# Lecture Notes: A Minibinder against a CheY-like Chemotaxis Protein

The target is a CheY-like chemotaxis protein from Actinomycetes.

Target sequence: MAVRCLIVDDSSRFIAAARGLLDGGAVSVVGAATTADDALQKIDELRPDVVLLDIDLGPESGFEVARRLGERVESERAGSERAGSEGAESERAGSGGAGGPRVILISARARADYEDLIAAVPVAGFLGKLELSPAAIIEMVSSC

Starting binder, 77 residues: SYKAKANNGYEIEFDVDKDKAEVDLKFLGDDAAVEIEEVKYNPEDNVLEIKARHKGRDIKIFIAFEGDDAEAFVWPQ

A model of the two together, with the target as the first chain:
Amino acid sequence: MAVRCLIVDDSSRFIAAARGLLDGGAVSVVGAATTADDALQKIDELRPDVVLLDIDLGPESGFEVARRLGERVESERAGSERAGSEGAESERAGSGGAGGPRVILISARARADYEDLIAAVPVAGFLGKLELSPAAIIEMVSSC
Amino acid sequence: SYKAKANNGYEIEFDVDKDKAEVDLKFLGDDAAVEIEEVKYNPEDNVLEIKARHKGRDIKIFIAFEGDDAEAFVWPQ
Repeated sequence: MAVRCLIVDDSSRFIAAARGLLDGGAVSVVGAATTADDALQKIDELRPDVVLLDIDLGPESGFEVARRLGERVESERAGSERAGSEGAESERAGSGGAGGPRVILISARARADYEDLIAAVPVAGFLGKLELSPAAIIEMVSSC
Repeated sequence: SYKAKANNGYEIEFDVDKDKAEVDLKFLGDDAAVEIEEVKYNPEDNVLEIKARHKGRDIKIFIAFEGDDAEAFVWPQ
């Protein structure tokens, strides 16, 4: 019943605080990762419903991780690259579908700083870190 | 005592006794009192969770410790 959530951020202190903020009700924090490779491994092991993915992972970019996840889902579906390479429209093909977790990008910076990049990756949405809450996560993943 | 900038831009001064779960806390640059309602320490994550009110609004403050350093995170409720 609870939405199973993985937190991906290179700050262990932020992860600890966010667990306290988010875990315990409609959202269950099932794990955390501080690097891209660990995040991908944890996704396979834990099969979360949602990944909260920091855009700034130190030497790595959360946009690249989101793209890699989308490519994995698309290769399982085969042939989903119509004009909109990622499926049936300009929207996020498969973001509410089978195969992989929903990805929410998070950042200490404003969405406006990333509008074009967010549009280019297959994510369910974006939340500023100050906007994190169980309700915000539930609302975002409940959208069609 | 610690002084830190919280993740939402507030400047916070706080003094903590983790053994007693006691916290004195104020926002710098803001004369209104922070009314602490509950302090809970999670030893597994080394985090204090603080329920408080400031200017009539509920807030949660998390203080994460690492050695002698601390970082504060503030979320409005």

Every structure and every binding outcome in these notes is computed by a model; none has been measured.

1. The first mutant is E49R/E71R. In the starting design, the binder's Glu49, on strand 5, only grazes the target's Gly20, while Glu71, on strand 7, lies against the target's Arg13 and forms a salt bridge with it. The mutant is a far poorer predicted binder, and the model no longer settles on a reliable placement. Arg71 would bring a positive charge to a positive target residue, so repulsion probably contributes. The starting design remains the best design so far.

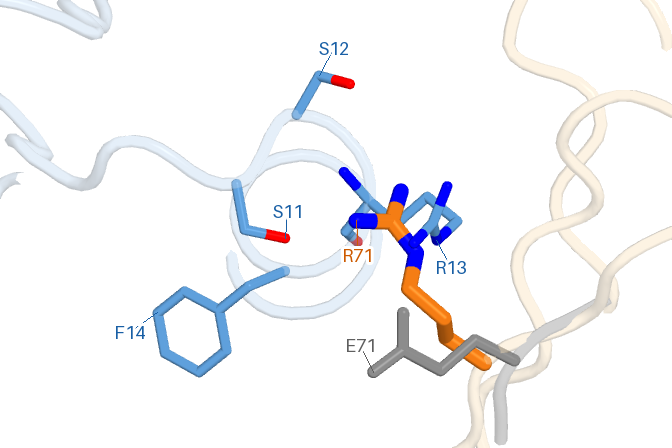
Close-up of E71R laid onto the earlier design's pose, with the old side chain gray, the new one orange, and target residues Ser11, Ser12, Arg13 and Phe14 blue. The close-ups each come from a single predicted structure, whose polar contacts are dashed; the description keeps to bonds found in a majority of the models.

2. Next comes F62N/E66Q/E71K. Phe62, on strand 6, covers the target's Ala17, Gly20 and Leu21; Glu66, also on strand 6, and Glu71 each contact Arg13 and form a salt bridge with it. Predicted binding is far weaker, with no dependable pose. The mutations replace a greasy aromatic ring with a small polar group and remove both negative charges facing Arg13, which plausibly hurts, though the three effects cannot be separated. The best design so far is unchanged.

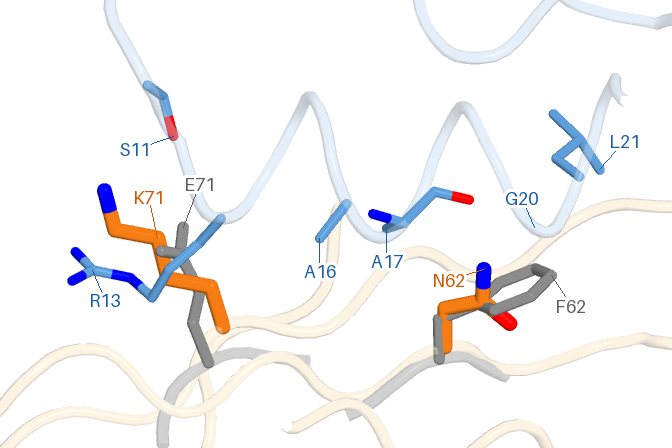
Close-up of F62N and E71K laid onto the earlier design's pose, with target residues Ser11, Arg13, Ala16, Ala17, Gly20 and Leu21.

3. This mutant, I36V/V47I/E49K, combines two small changes with a charge reversal. Ile36, on strand 4, has no steady contact with the target; Val47, on strand 5, sits against the target's Ala16; Glu49 only grazes Gly20. The mutant is a far poorer predicted binder, and its placement is uncertain. Lys49 adds positive charge to a binder facing a site that contains Arg13 and Arg19, a possible cause, but the mutations were not tested separately. The best design so far stays as it was.

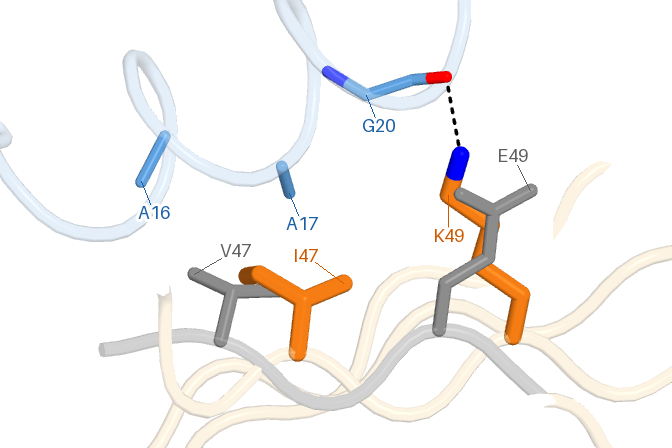
Close-up of V47I and E49K, with target residues Ala16, Ala17 and Gly20.

4. In E66D/F73K, Glu66 gives up one carbon of side-chain length but keeps its charge. Phe73, on strand 7, touches the target's Arg13, Phe14 and Ala17 before it becomes lysine. Predicted binding is far weaker, and the model finds no pose it trusts. Lys73 would place a positive charge beside Arg13 and lose the aromatic ring, so it is a likely contributor, although E66D may also matter. Neither mutation is kept.

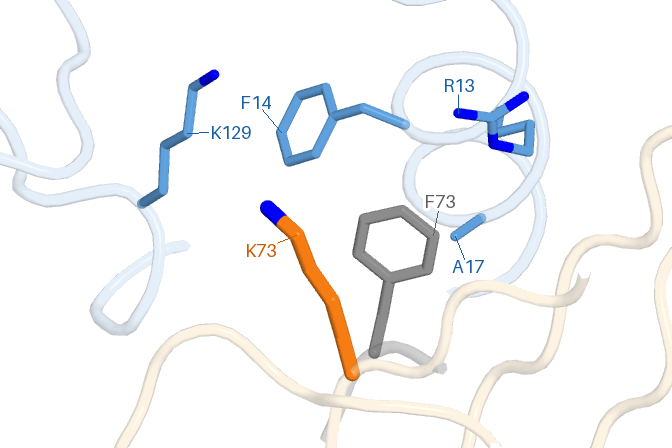
Close-up of F73K laid onto the earlier design's pose, with target residues Arg13, Phe14, Ala17 and Lys129.

5. E49D/A64L pairs a shortened acid at the edge of the interface with a larger side chain on strand 6. Glu49 only grazes Gly20, and Ala64 rests against Arg13. The result is a far poorer predicted binder without a reliable pose. Leucine is considerably bulkier than alanine, so crowding near Arg13 is one possible reason; this pair alone does not prove it. The best design so far is still the starting design.

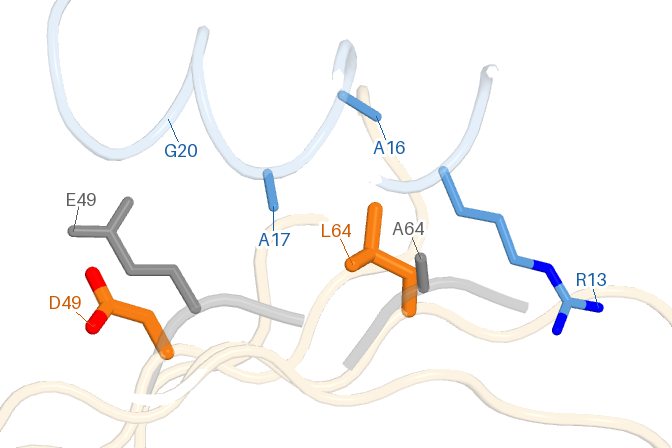
Close-up of A64L and E49D, with target residues Arg13, Ala16, Ala17 and Gly20.

6. The mutant A64L/E66D/F73L changes three neighboring contacts. Ala64 and Glu66 both touch Arg13, the latter through a salt bridge as well, and Phe73 covers Arg13, Phe14 and Ala17. Predicted binding is again far weaker, and the pose is not trustworthy. Leu73 is still hydrophobic but has no aromatic ring, which suggests that greasiness alone may not suffice here. The shared blame cannot be divided, and nothing is carried forward.

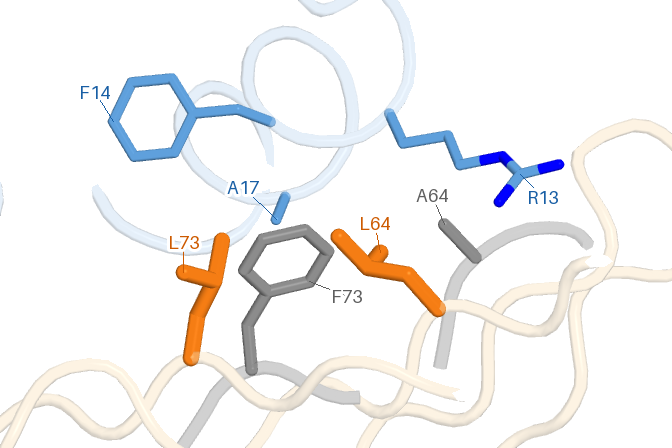
Close-up of F73L and A64L, with target residues Arg13, Phe14 and Ala17.

7. A64G/F73I trims one side chain away and makes another branched. Ala64 contacts Arg13; Phe73 contacts Arg13, Phe14 and Ala17. This mutant is a far poorer predicted binder, and the model cannot place it with confidence. Glycine has no side chain to offer Arg13, and isoleucine lacks the ring of phenylalanine, so lost contact surface is a reasonable inference. The best design so far does not change.

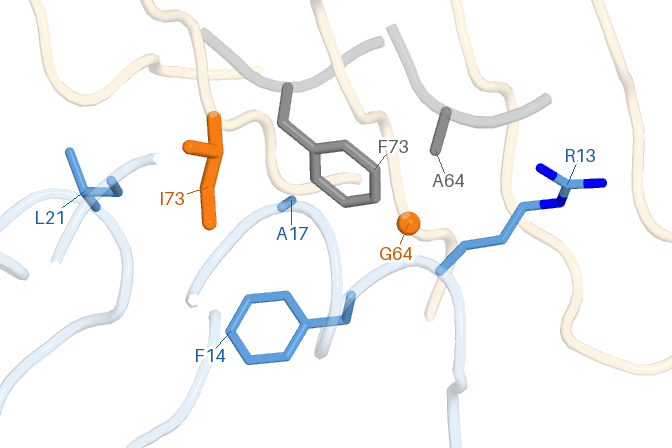
Close-up of F73I and A64G, with target residues Arg13, Phe14, Ala17 and Leu21.

8. In F62T/Q77Y, Phe62 leaves its place over Ala17, Gly20 and Leu21 for a small, partly polar threonine, while Gln77, at the binder's C-terminal end, goes from a slight touch on Leu21 to a tyrosine. Predicted binding drops a great deal, with no settled pose. Threonine probably covers too little of this hydrophobic patch, though the effect of Tyr77 is unknown. Both mutations are dropped.

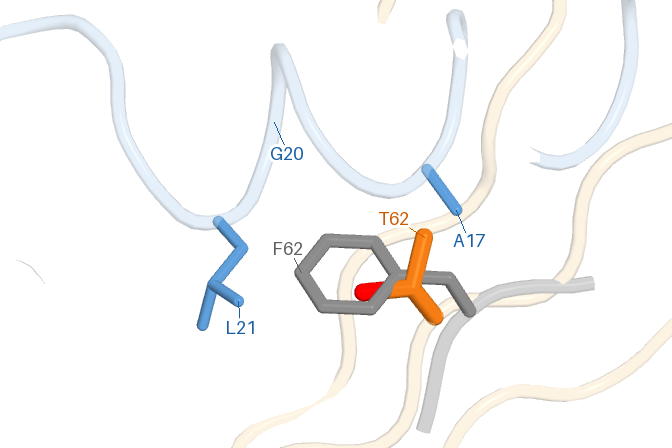
Close-up of F62T, with target residues Ala17, Gly20 and Leu21.

9. The mutant L28E/F62I/A72V has only one mutation at a contacting position. Leu28, in a loop, and Ala72, on strand 7, have no steady target contact; Phe62 covers Ala17, Gly20 and Leu21. It is a poorer predicted binder, though the model does place it. Ile62 keeps all three contacts, and the unchanged Lys60 gains a hydrogen bond to the backbone of Gly20. The contacts therefore do not explain the loss; the missing aromatic ring is one possibility. The best design so far stands.

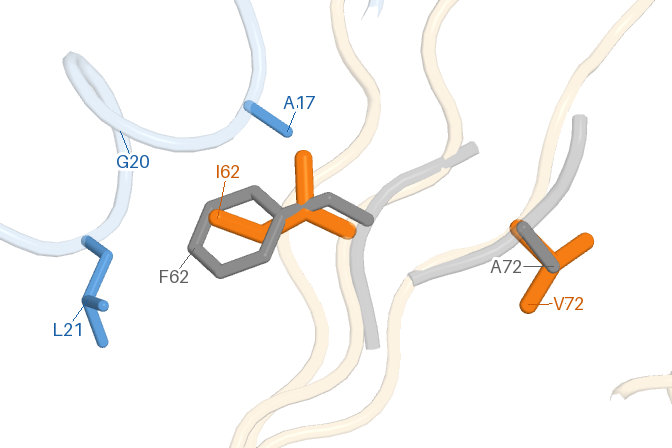
Close-up of F62I and A72V, with target residues Ala17, Gly20 and Leu21.

10. Y2R/N7I/A64V changes the first strand, a loop and strand 6. Tyr2 has no steady target contact, Asn7 lies against the target's Leu130, and Ala64 touches Arg13. The mutant is a better predicted binder and becomes the best design so far, carrying all three mutations. Ile7 now reaches Lys129 as well as Leu130, and Val64 adds Ala16 to Arg13. Slightly more hydrophobic surface at these positions may help, while Arg2 still touches nothing steadily.

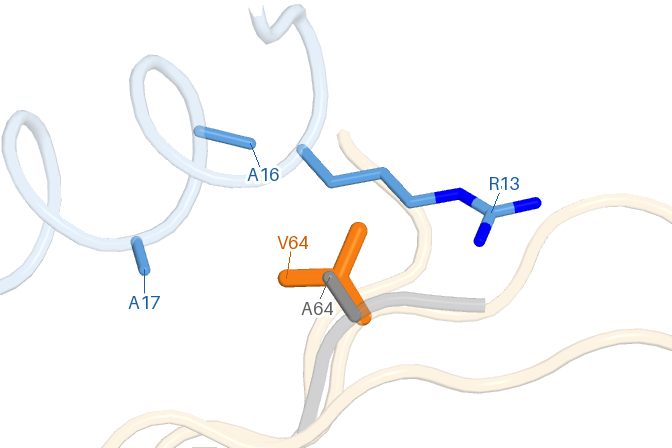
Close-up of A64V, with target residues Arg13, Ala16 and Ala17.

11. From this new background comes V47I/E49D/V64E. Val47 now only grazes Ala16, Glu49 grazes Gly20, and Val64 sits on Arg13 and Ala16. Predicted binding is far weaker, and the pose is unreliable. Although Glu64 could in principle attract Arg13, it would also put a charge where a hydrophobic side chain meets Ala16, which may cost more. The other two mutations could contribute, and none of the three is kept.

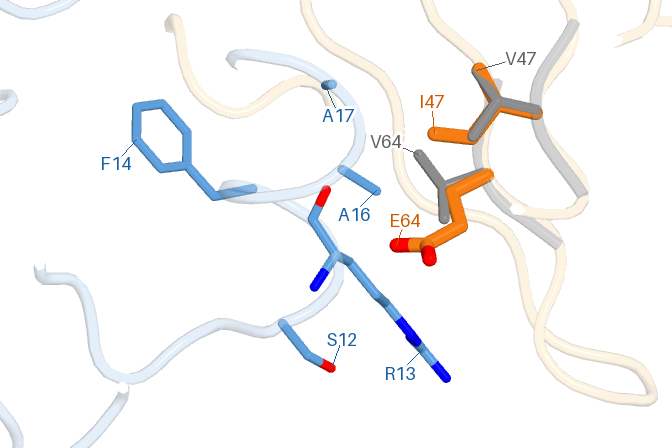
Close-up of V64E and V47I laid onto the earlier design's pose, with target residues Ser12, Arg13, Phe14, Ala16 and Ala17.

12. F73W/W75F swaps two aromatic residues on strand 7. Phe73 touches Arg13, Phe14 and Ala17; Trp75 covers Phe14, Ala17, Leu21 and Leu130 and hydrogen-bonds to the backbone of Lys129. The mutant is a far poorer predicted binder. Trp73 keeps Phe14 and Ala17 but loses Arg13, and Phe75 keeps only Leu21, although Asp45 gains a firmer contact with Ala16. Phenylalanine is smaller than tryptophan and has no side-chain hydrogen-bonding group, which fits the losses at position 75. The best design so far is unchanged.

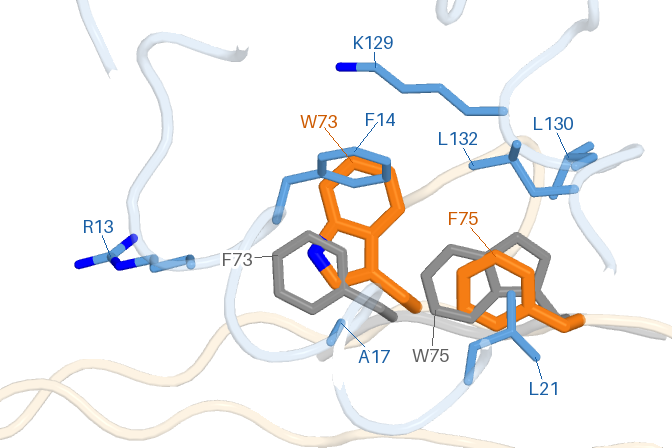
Close-up of W75F and F73W, with target residues Arg13, Phe14, Ala17, Leu21, Lys129, Leu130 and Leu132.

13. Two conservative changes make up F62Y/E71D. Phe62 covers Ala17, Gly20 and Leu21, and Glu71 holds Arg13 by contact and salt bridge. Predicted binding is weaker, but the binder is still placed. Tyr62 keeps the same three neighbors, and Asp71 keeps both its contact and its salt bridge, so the contacts do not account for the loss. The added hydroxyl against a hydrophobic patch is a tentative suspect. The mutations are not carried on.

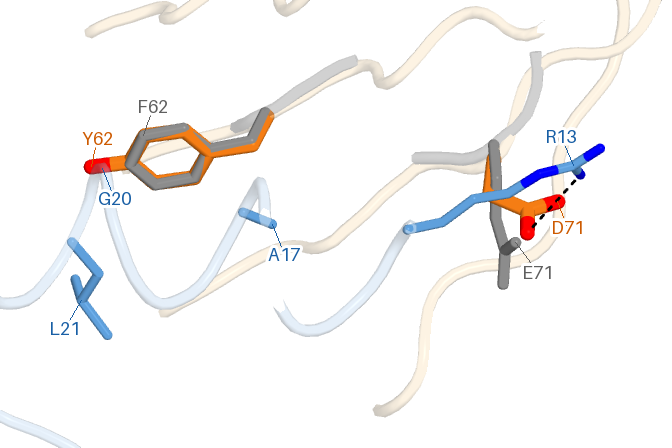
Close-up of F62Y and E71D, with target residues Arg13, Ala17, Gly20 and Leu21.

14. I7K/V64E introduces two charges. Ile7 contacts Lys129 and Leu130, and Val64 contacts Arg13 and Ala16. The result is a far poorer predicted binder with no confident placement. Lys7 would bring a positive charge near the target's Lys129, so repulsion there may add to any harm from Glu64, but the pair cannot be untangled. The best design so far keeps Ile7 and Val64.

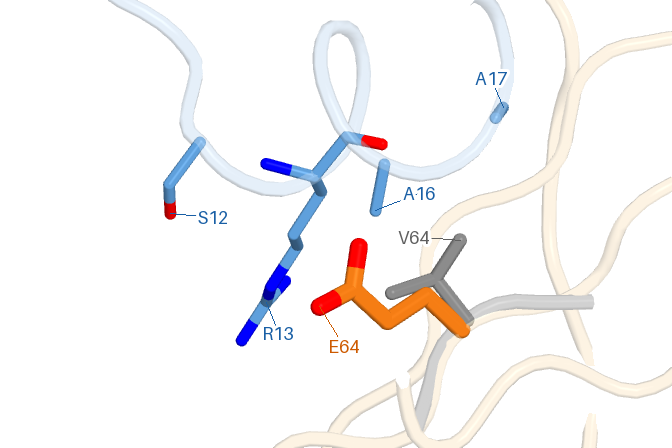
Close-up of V64E laid onto the earlier design's pose, with target residues Ser12, Arg13, Ala16 and Ala17.

15. In E49R/E71A, Glu49 grazes Gly20 before its charge is reversed, and Glu71 loses its acid group, along with its means of pairing with Arg13. Predicted binding is far weaker, and no pose can be relied on. Alanine cannot form a salt bridge, a plausible part of the loss, with Arg49 possibly adding unfavorable positive charge. The best design so far remains in place.

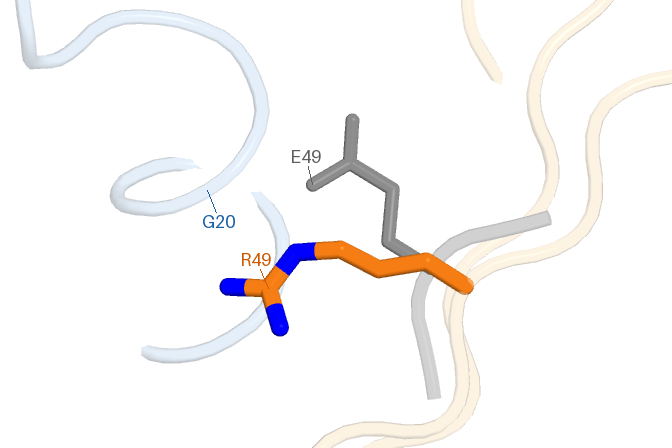
Close-up of E49R laid onto the earlier design's pose, with target residue Gly20.

16. I7N/E49D returns position 7 to its original asparagine and shortens the acid at position 49. Ile7 contacts Lys129 and Leu130, while Glu49 just grazes Gly20. This is a better predicted binder and the new best design so far, now with Asn7 and Asp49. Yet Asn7 has only a faint touch on Leu130, and Asp49 has no steady contact. The gain is not explained by the contacts, and either mutation could be responsible.

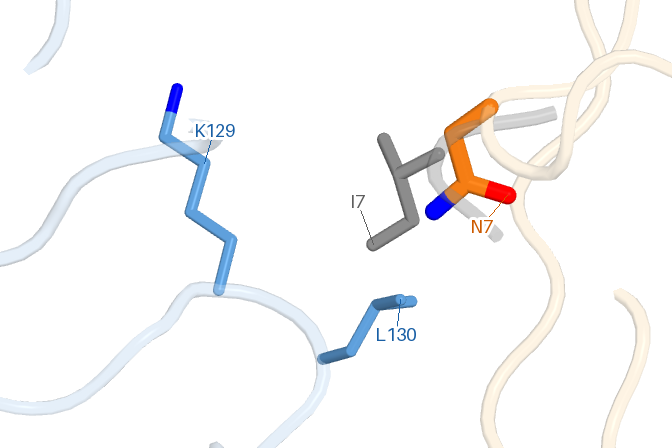
Close-up of I7N, with target residues Lys129 and Leu130.

17. E71D/F73L acts on two strand 7 residues that meet Arg13: Glu71 through contact and a salt bridge, Phe73 through a contact that extends to Phe14 and Ala17. The mutant is a far poorer predicted binder, and its pose is lost. Leu73 again lacks the aromatic ring, a likely weakness, while the shorter Asp71 may add to it. The best design so far retains Glu71 and Phe73.

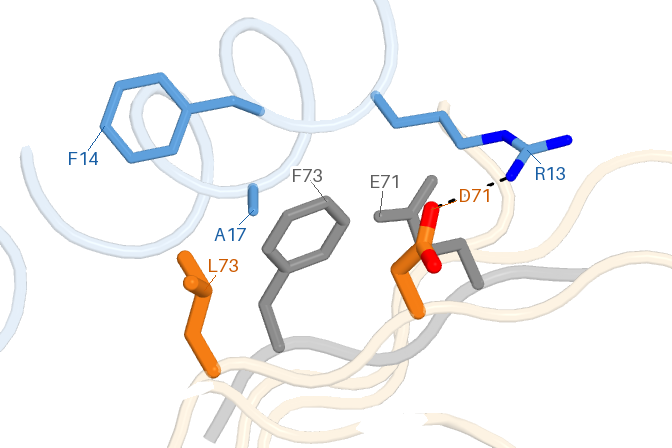
Close-up of F73L and E71D, with target residues Arg13, Phe14 and Ala17.

18. F62L/V64L places leucine at two strand 6 positions. Phe62 covers Ala17, Gly20 and Leu21; Val64 touches Arg13 and Ala16. Predicted binding falls sharply, and the model has no trusted placement. Leucine is hydrophobic but not aromatic at position 62, and is larger than valine at position 64, so a poor fit at either is possible. Neither leucine is kept.

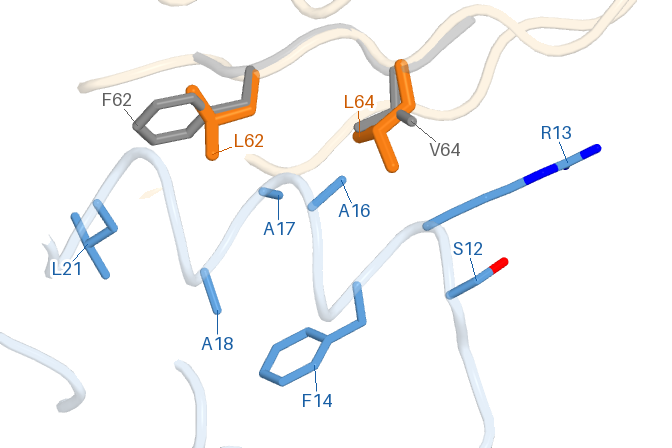
Close-up of V64L and F62L laid onto the earlier design's pose, with target residues Ser12, Arg13, Phe14, Ala16, Ala17, Ala18 and Leu21.

19. A33P/K60R alters a loop and strand 6. Neither Ala33 nor Lys60 has a steady target contact beforehand. The mutant is a better predicted binder and takes over as the best design so far, with both mutations. Arg60 now hydrogen-bonds to the backbone of Gly20, which may help; Pro33 still touches nothing steadily, so its share is unknown.

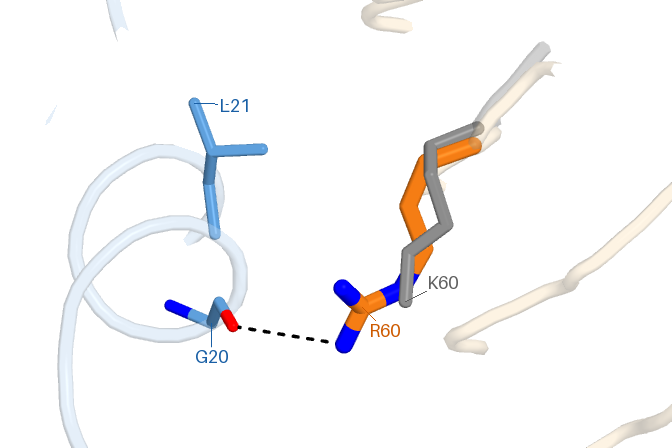
Close-up of K60R, with target residues Gly20 and Leu21.

This mutant is the overall best, and a far better predicted binder than the starting design. It differs from the start by Y2R, A33P, E49D, K60R and A64V.

Final binder: SRKAKANNGYEIEFDVDKDKAEVDLKFLGDDAPVEIEEVKYNPEDNVLDIKARHKGRDIRIFIVFEGDDAEAFVWPQ

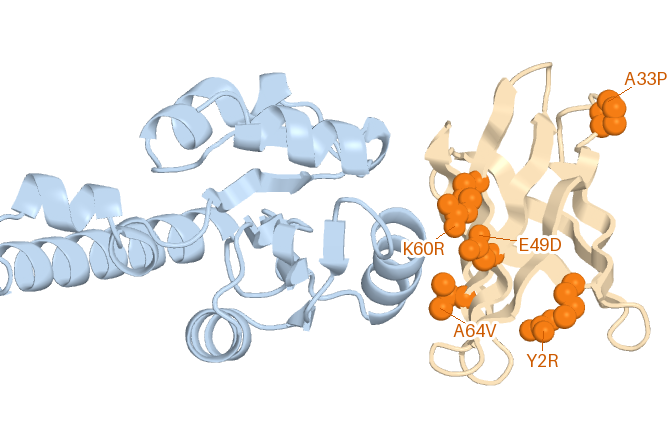
The whole final complex, with the target pale blue, the binder pale orange, and the side chains that differ from the start shown as orange spheres.

What does this target want from a binder? The predictions favor an aromatic, hydrophobic center ringed by acids. Phe62 covers Ala17, Gly20 and Leu21, Phe73 covers Arg13, Phe14 and Ala17, and Trp75 spans Phe14, Ala17, Leu21 and Leu130 while bonding to the backbone of Lys129. Every mutant that changes one of these three is predicted to be poorer, though always alongside other mutations.

Around Arg13, the predictions favor negative charge: Glu66 and Glu71 both contact it and form salt bridges, and Asp69 adds another. Asp45 pairs with Arg19 in the final design. Even shortening Glu66 or Glu71 to aspartate appears only in poorer mutants, but never alone. Position 64 seems to want a modest hydrophobic side chain: valine appears in the improved designs, whereas glycine, leucine and glutamate appear only in poorer combinations. At position 60, arginine's bond to Gly20 looks useful, but Lys60 makes a similar bond in one poorer mutant, so that bond alone is not enough.

The predictions advise against positive charge at positions 49, 71 and 73, and against small or polar replacements at position 62. Position 7 is less clear, since both isoleucine and asparagine arrive in improved mutants. The benefits of Arg2, Pro33 and Asp49 also remain unassigned, because none makes a steady contact and none was tested alone.